The binder covered a largely hydrophobic surface on U6 snRNA-associated Sm-like protein LSm5 from Alveolata, running from a helix near the N-terminus across neighbouring strands to a rim of charged residues.

Target sequence: MASISAAPSYLPLALIDKCIGSRIWVIMKGDKEIVGTLRGFDDYVNMVMDDVREYTFTPQGKKITHLESILLNGNNITMLAASALGG

Starting binder, a 91-residue minibinder: SEEMIRVKREYVKLIEEILERWRKRVEEEGLSEEEALEDEDIEKLKEMLIKNQEHLEFAYPFFIKLISGSMSRSEIAEDLKTQLRFLRRVL

This is the structural model for those sequences.
């Protein structure tokens, strides 16, 4: 039994919903970070993002890739760093 | 706010403590990386994230995977390391 709804005043999906249309910073498995505009997500936190910059951190340095659009698999996402870290 | 910063720092401290216990169990007790993450520590993570959801929403992707049981224990440990590296950089 999931306990996500144990606190009625807490709405985790609603907080992510407020980020739709905004630039968000996605921390992925490994040494990869994604910055882009969130267009949508589902219950598994799979995400569609536009205007994407992908940062890959390697021993040789930072590699930046630009993509018009990307579909992120939620199982590869560790954290979201948006306005929640700007407070 | 002071509450938000305090909660974030408490979360980082919890991760540090869990990973230190995990490392010792792997290195000193010879447990596999999968076995070295204790049930008690997983429950502490769940409790912290549930109790402080408003202040820890950045960890929601990790939280959802944790409560759904979709991660192996070694995957949990790896996600914790990733969170710690990032949080130390921004806090």
């Amino acid at each position: 039994m999931a306990s996500i709804s144990a606190a009625p005043s807490y709405l985790p999906l609603a907080l992510i919903d407020k980020c739709i249309g905004s630039r968000i910073w996605v921390i992925m498995k490994g040494d990869k970070e994604i910055v882009g505009t969130l267009r949508g997500f589902d219950d598994y936190v799979n995400m569609v993002m536009d205007d994407v910059r992908e940062y890959t951190f390697t021993p040789q340095g930072k590699k930046i890739t630009h993509l018009e659009s990307i579909l992120l698999n939620g199982n590869n996402i560790t954290m979201l760093a948006a306005s929640a870290l700007g407070g | 706010s002071e509450e938000m910063i305090r909660v974030k720092r408490e979360y980082v401290k919890l991760i540090e403590e869990i990973l230190e216990r995990w490392r010792k169990r792997v290195e000193e007790e010879g447990l596999s990386e999968e076995e070295a993450l204790e049930d008690e520590d997983i429950e502490k993570l769940k409790e912290m994230l549930i109790k402080n959801q408003e202040h820890l929403e950045f960890a929601y992707p990790f939280f959802i995977k944790l409560i759904s049981g979709s991660m192996s224990r070694s995957e949990i440990a790896e996600d914790l390391k990733t969170q710690l590296r990032f949080l130390r950089r921004v806090l």

The binder met this surface mainly through helix 3, the loop before it, and helix 4. Its backbone formed hydrogen bonds with the target strand carrying T78, M79 and L80, while helix 4 formed salt bridges with target K29, D31 and E33. All structures and outcomes here were computed, and none was tested experimentally.

## Variant 1: position 79

D79->G, in helix 4, was predicted to diminish binding. The aspartate had rested against target T78 and hydrogen-bonded to it, whereas glycine hardly reached that residue. Losing this polar contact probably mattered, and glycine also tends to destabilize helices. The starting design was retained.

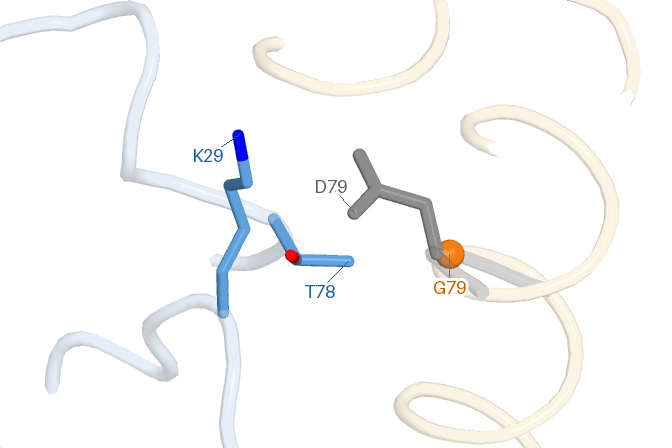
D79->G near target K29 and T78, with the old side chain gray, the new one orange and target residues blue. Dashes in these pictures mark polar contacts in a single prediction; some don't hold up in repeat predictions, and the text doesn't count them.

## Variant 2: positions 58 and 79

With F58->M + D79->E, computed binding went up. In the loop, methionine preserved the packing against target M79 and the backbone hydrogen bond to L80. The longer glutamate kept its hold on target T78 and also reached K29, a plausible partner for an acid. Binder V90 gained contact with target W25. Neither change could be credited alone, and both were carried forward.

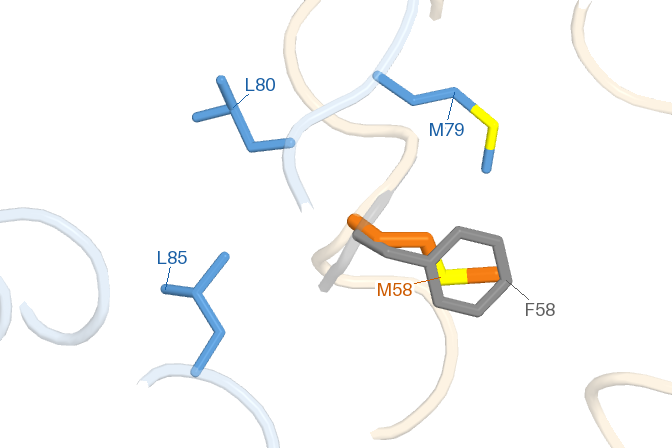
F58->M with target M79, L80 and L85.

## Variant 3: positions 57 and 60

Predicted affinity was lower for E57->D + Y60->W, and the pair was dropped. The shorter acid in the loop still touched target L15. In helix 3, tryptophan covered the same hydrophobic patch as tyrosine, formed by target P12, L13, I16 and V45. These unchanged contacts did not explain the decline.

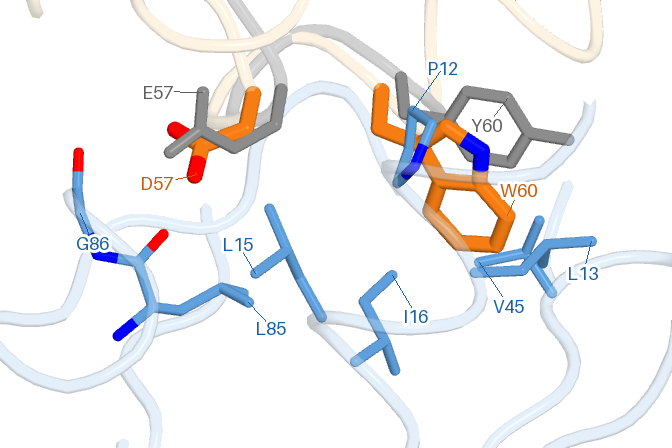
E57->D + Y60->W with target P12, L13, L15, I16 and V45.

## Variant 4: position 86

The predicted effect of F86->L, in helix 4, was strongly negative. Phenylalanine had lain across target W25, I27, M79 and A81. With leucine, no reliable binding arrangement emerged, so the new contacts could not be read. Hydrophobicity alone was apparently insufficient at a site suited to a broad, flat ring. F86 stayed.

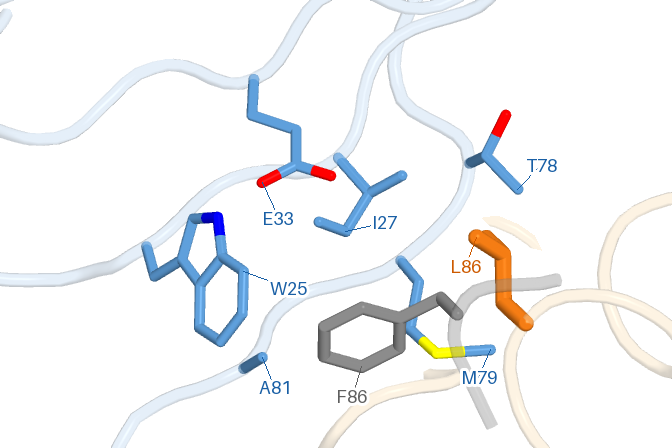
F86->L with target W25, I27, M79 and A81.

## Variant 5: positions 79 and 86

Computed binding fell sharply with E79->L + F86->H, and neither change was kept. Leucine still lay against target K29 and T78 but could not hydrogen-bond to the threonine. Histidine retained target W25, I27 and M79 but lost A81. Binder Y60 also lost target V45, and binder P61 and T82 lost T78. A smaller, more polar ring may suit this hydrophobic patch poorly, although the missing hydrogen bond could have contributed too.

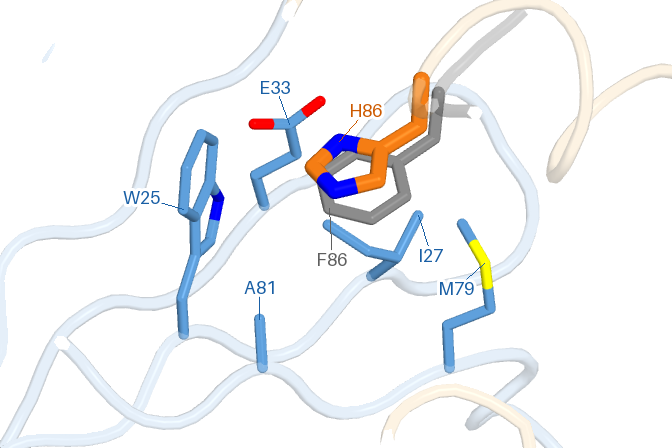
F86->H with target W25, I27, M79 and A81.

## Variant 6: position 57

E57->F was predicted to boost binding. From the loop, glutamate had touched only target L15, while phenylalanine spread across P12, L15, I16 and L85. Exchanging a charge for a nonpolar ring probably suited these hydrophobic neighbours. Binder I50 also met target I4, and binder E54 met target L11. This became the best design so far.

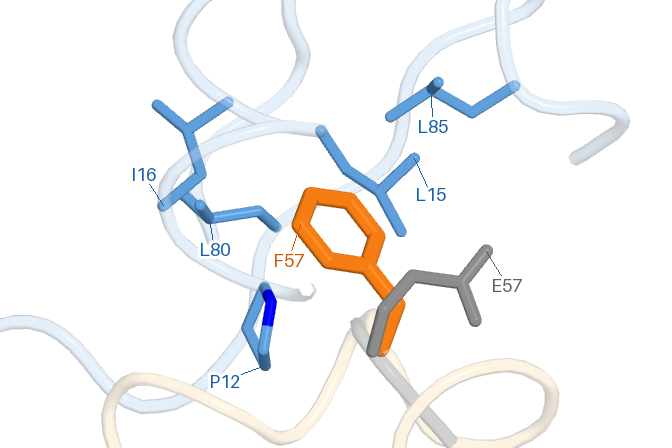
E57->F with target P12, L15, I16 and L85.

## Variant 7: position 90

V90->I, at the end of helix 4, left predicted affinity about the same. Valine had touched target W25, but isoleucine made no lasting contact, and binder I50 lost target I4. These peripheral contacts appeared to contribute little. Valine was retained.

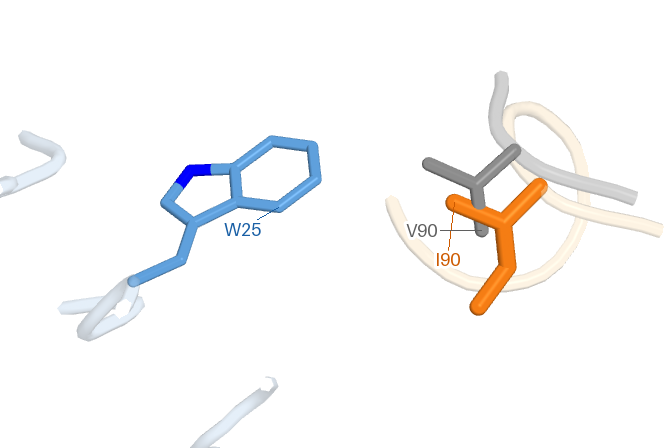
V90->I beside target W25.

## Variant 8: position 60

Y60->R was predicted to be harmless, though without benefit. Arginine gave up the tyrosine's packing on target P12, L13 and V45, instead lying against L11 and hydrogen-bonding to its backbone. Binder Q53 gained hydrogen bonds to the backbone of target S9 and L11, while the contacts of binder I50 and E54 disappeared. New polar interactions may have offset the lost hydrophobic ones. Y60 stayed.

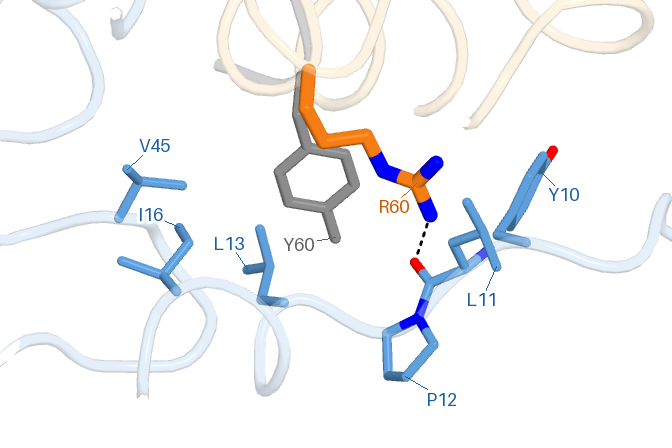
Y60->R with target L11, P12, L13 and V45.

## Variant 9: position 62

For F62->S, in helix 3, the predicted effect was negative. Serine kept the backbone hydrogen bond with target T78 and added a side-chain bond to that residue's backbone. However, binder E79 lost target K29, and binder I50 lost target I4. Since phenylalanine had bound the target through its backbone, its ring may have served to support the binder's own structure. The change was discarded.

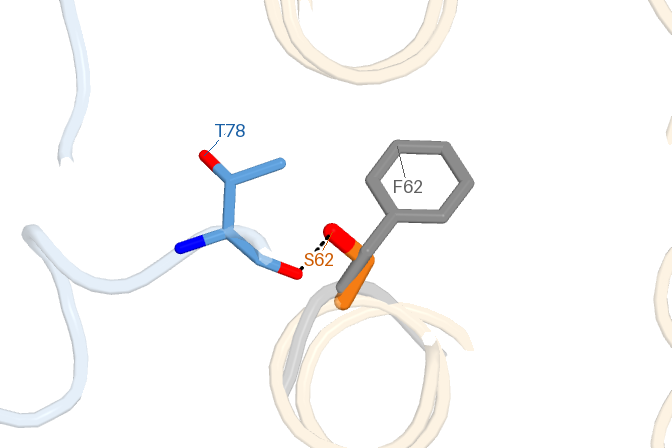
F62->S beside target T78.

## Variant 10: positions 8 and 62

K8->P + F62->L was predicted to be very harmful and was not adopted. Lysine in helix 1 had only grazed target G86 and G87, and proline made no stable contact. L62 merely brushed target I77 and T78, without the backbone hydrogen bond. Binder Q83 gained hydrogen bonds to T78, but binder I50, E54 and F57 lost contacts. Either a helix-disrupting proline or the missing ring could have disturbed the fit.

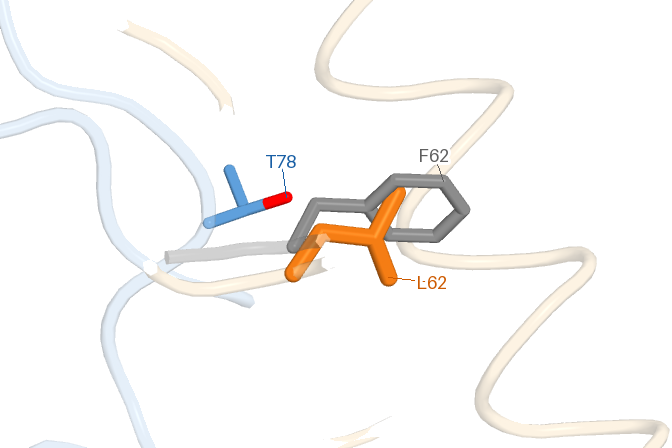
F62->L beside target T78.

## Variant 11: positions 62 and 89

Computed binding went down with F62->Y + R89->H. Tyrosine preserved the backbone hydrogen bond with target T78, although neighbouring binder P61 stopped packing there. In helix 4, the shorter, mostly uncharged histidine lost the arginine's salt bridge to target E33. The cost could have come from that loss or from accommodating the tyrosine hydroxyl. Both original residues stayed.

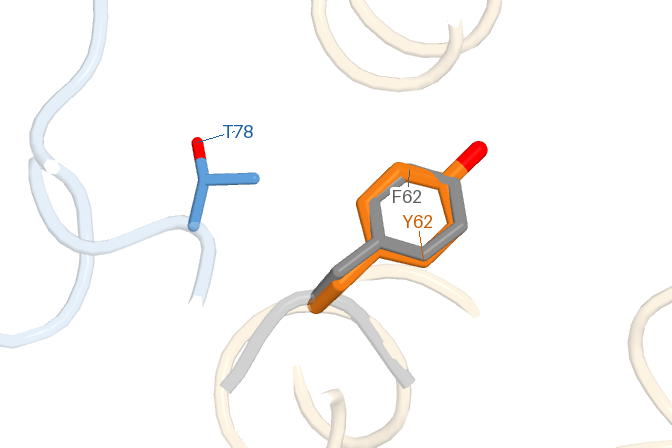
F62->Y beside target T78.

## Variant 12: positions 8 and 57

K8->R + F57->R gave lower predicted affinity. Like lysine, R8 only skimmed the target's C-terminal loop. R57 kept target L15 and L85 and hydrogen-bonded to the L85 backbone, but abandoned P12 and I16. Returning a charge to this hydrophobic patch was a plausible cause, although it was not tested alone. The best design so far was unchanged.

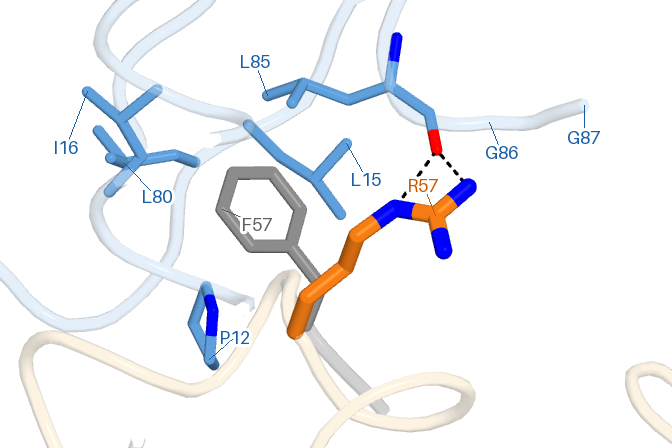
F57->R with target P12, L15, I16 and L85.

## Variant 13: position 62

F62->V was predicted to diminish binding greatly. Valine touched target T78, but the backbone hydrogen bond was gone. Binder P61 also lost target M79, and binder F57 lost target I16. A small, beta-branched residue may have distorted the start of helix 3 where it met the target strand. Phenylalanine was retained, its side chain evidently mattering even though the direct bond came from its backbone.

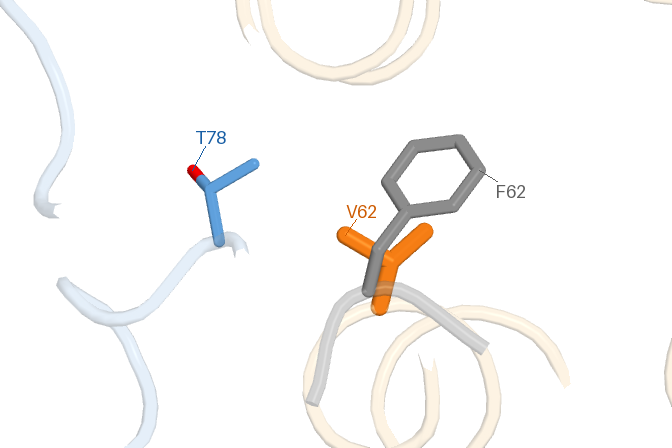
F62->V beside target T78.

## Variant 14: positions 53 and 85

Computed binding was essentially unchanged by Q53->S + R85->N. In the loop, serine barely reached target P12, against which glutamine had rested. In helix 4, asparagine lost the arginine's salt bridge to target D31. Both interactions seemed dispensable in this design, perhaps because water competes well for partners at the rim. Neither change was carried forward.

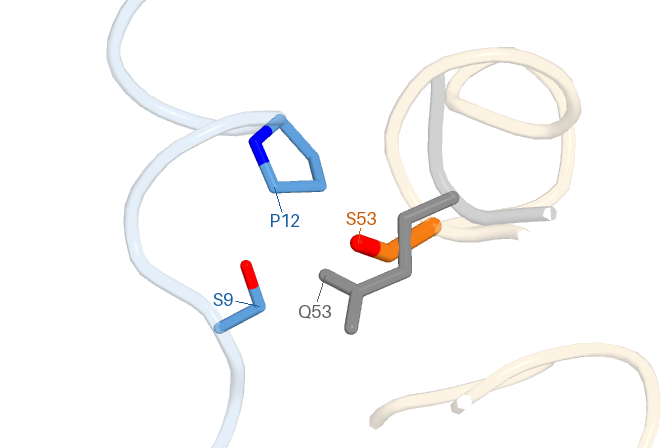
Q53->S with target S9 and P12.

## Variant 15: positions 4 and 60

M4->E + Y60->E was predicted to be harmful. Position 4, in helix 1, remained at the fringe of the target's C-terminal loop. E60 kept target P12 but lost L13 and V45, and binder K65 came close to the similarly charged target K29. Unlike arginine at position 60, glutamate found no backbone hydrogen bond to offset the lost packing, which may explain the difference. The pair was dropped.

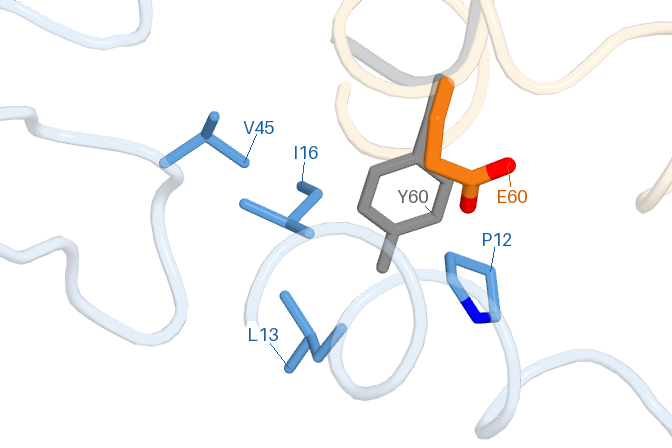
Y60->E with target P12, L13, I16 and V45.

## Variant 16: positions 57 and 82

Predicted affinity was higher with F57->A + T82->I. Alanine kept only target P12, giving up L15, I16 and L85. In helix 4, isoleucine preserved the threonine's contact with target T78 and extended to K29, whose long side chain offers a nonpolar surface. Binder Y60 and F63 gained target Y10, and binder Q53 hydrogen-bonded to the target L11 backbone.

A large ring at position 57 was therefore not essential in this combination. The gain could have come from the isoleucine, the new contacts near Y10, or both. The two changes entered the best design so far.

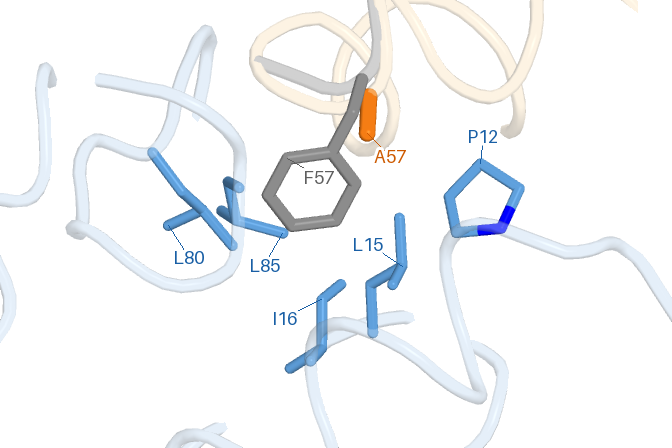
F57->A with target P12, L15, I16 and L85.

## Variant 17: positions 8 and 61

The predicted effect of K8->Q + P61->L was severely negative. Glutamine lost the hydrogen bond that lysine now made to the target G86 backbone. In helix 3, proline had nestled among target V45, I77, T78, M79 and L80, and leucine lost T78 and M79. Binder Q53 and A57 also lost target P12, and binder Y60 lost Y10. The compact proline probably fitted more closely, though its role was not isolated. Neither change was kept.

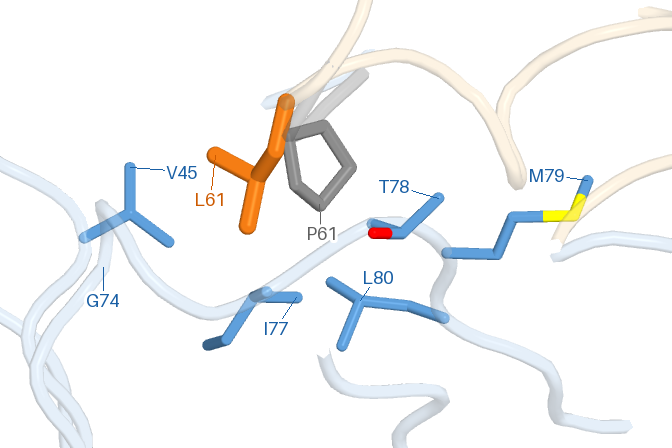
P61->L with target V45, I77, T78, M79 and L80.

## Variant 18: positions 54 and 75

E54->R + E75->D made little difference to computed binding. Despite the reversed charge, loop residue 54 still lay against target L11, presumably through the nonpolar part of its side chain. In helix 4, the shorter aspartate lost the salt bridge to target K29, suggesting that this bridge also contributed little. Both glutamates stayed.

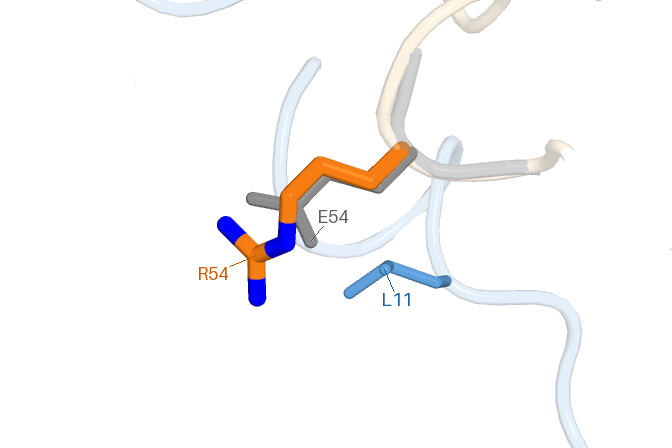
E54->R beside target L11.

## Variant 19: positions 63 and 86

With F63->Q + F86->Y, predicted affinity was far lower. The binder shifted on the target, and in helix 3 glutamine only brushed target A81 and A82, whereas phenylalanine had rested on Y10. Y86 made no persistent contact, leaving target W25, I27 and M79 behind. Binder Q53, M58 and Y60 lost interactions too. The added hydroxyl may have been poorly tolerated on the hydrophobic strands, but losing the ring at position 63 could also have caused the shift. The pair was discarded.

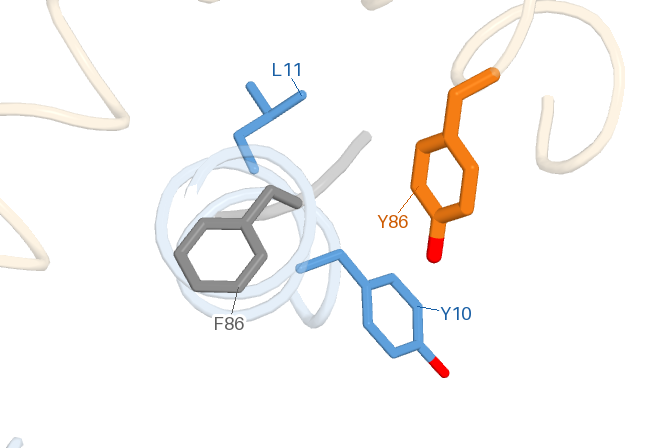
F86->Y with target Y10 and L11, showing the old binder laid onto the new pose.

## The final design

The best design overall was variant 16, which differed from the start by E57->A + F58->M + D79->E + T82->I. Its predicted binding was far stronger than that of the starting design, and its interface was modelled with confidence.

Final sequence: SEEMIRVKREYVKLIEEILERWRKRVEEEGLSEEEALEDEDIEKLKEMLIKNQEHLAMAYPFFIKLISGSMSRSEIAEELKIQLRFLRRVL

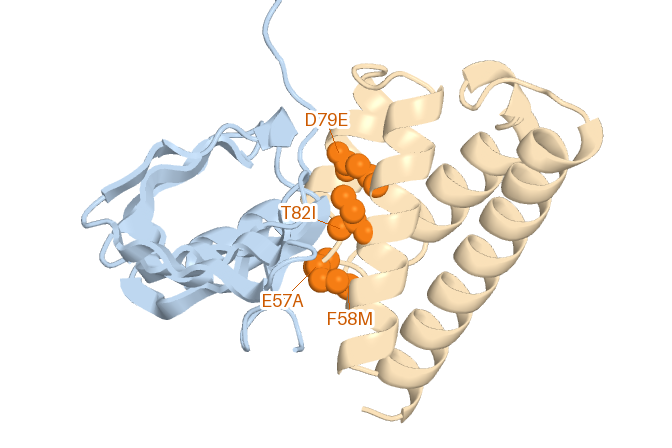
The final complex, with the target pale blue, the binder pale orange and side chains that differ from the start as orange spheres.

## What this target wants from a binder

The predictions favored a close fit along target I77 to L80, with backbone hydrogen bonds from binder positions 58 and 62 and a compact proline at 61. They favored phenylalanine at 62, probably as structural support, and at 86, covering target W25, I27 and M79. Every variant replacing P61, F62 or F86 lowered predicted affinity, and single changes confirmed this computed sensitivity at 62 and 86.

Beside target T78 and K29, the favored combination was a hydrogen-bonding glutamate at 79 and a nonpolar isoleucine at 82. Toward the target's N-terminal helix, the predictions favored an uncharged, nonpolar residue at 57, either phenylalanine or alanine accompanied by I82. Aromatic residues at 60 and 63 covered target Y10 in the final design, although arginine had been tolerated at 60.

The modelled salt bridges from binder E75 and R85 appeared expendable, while the value of R89 remained unresolved. The predictions argued against glycine at 79, smaller side chains at 62 or 86 and, less certainly, charge at 57, an acid at 60 or added polarity at 86.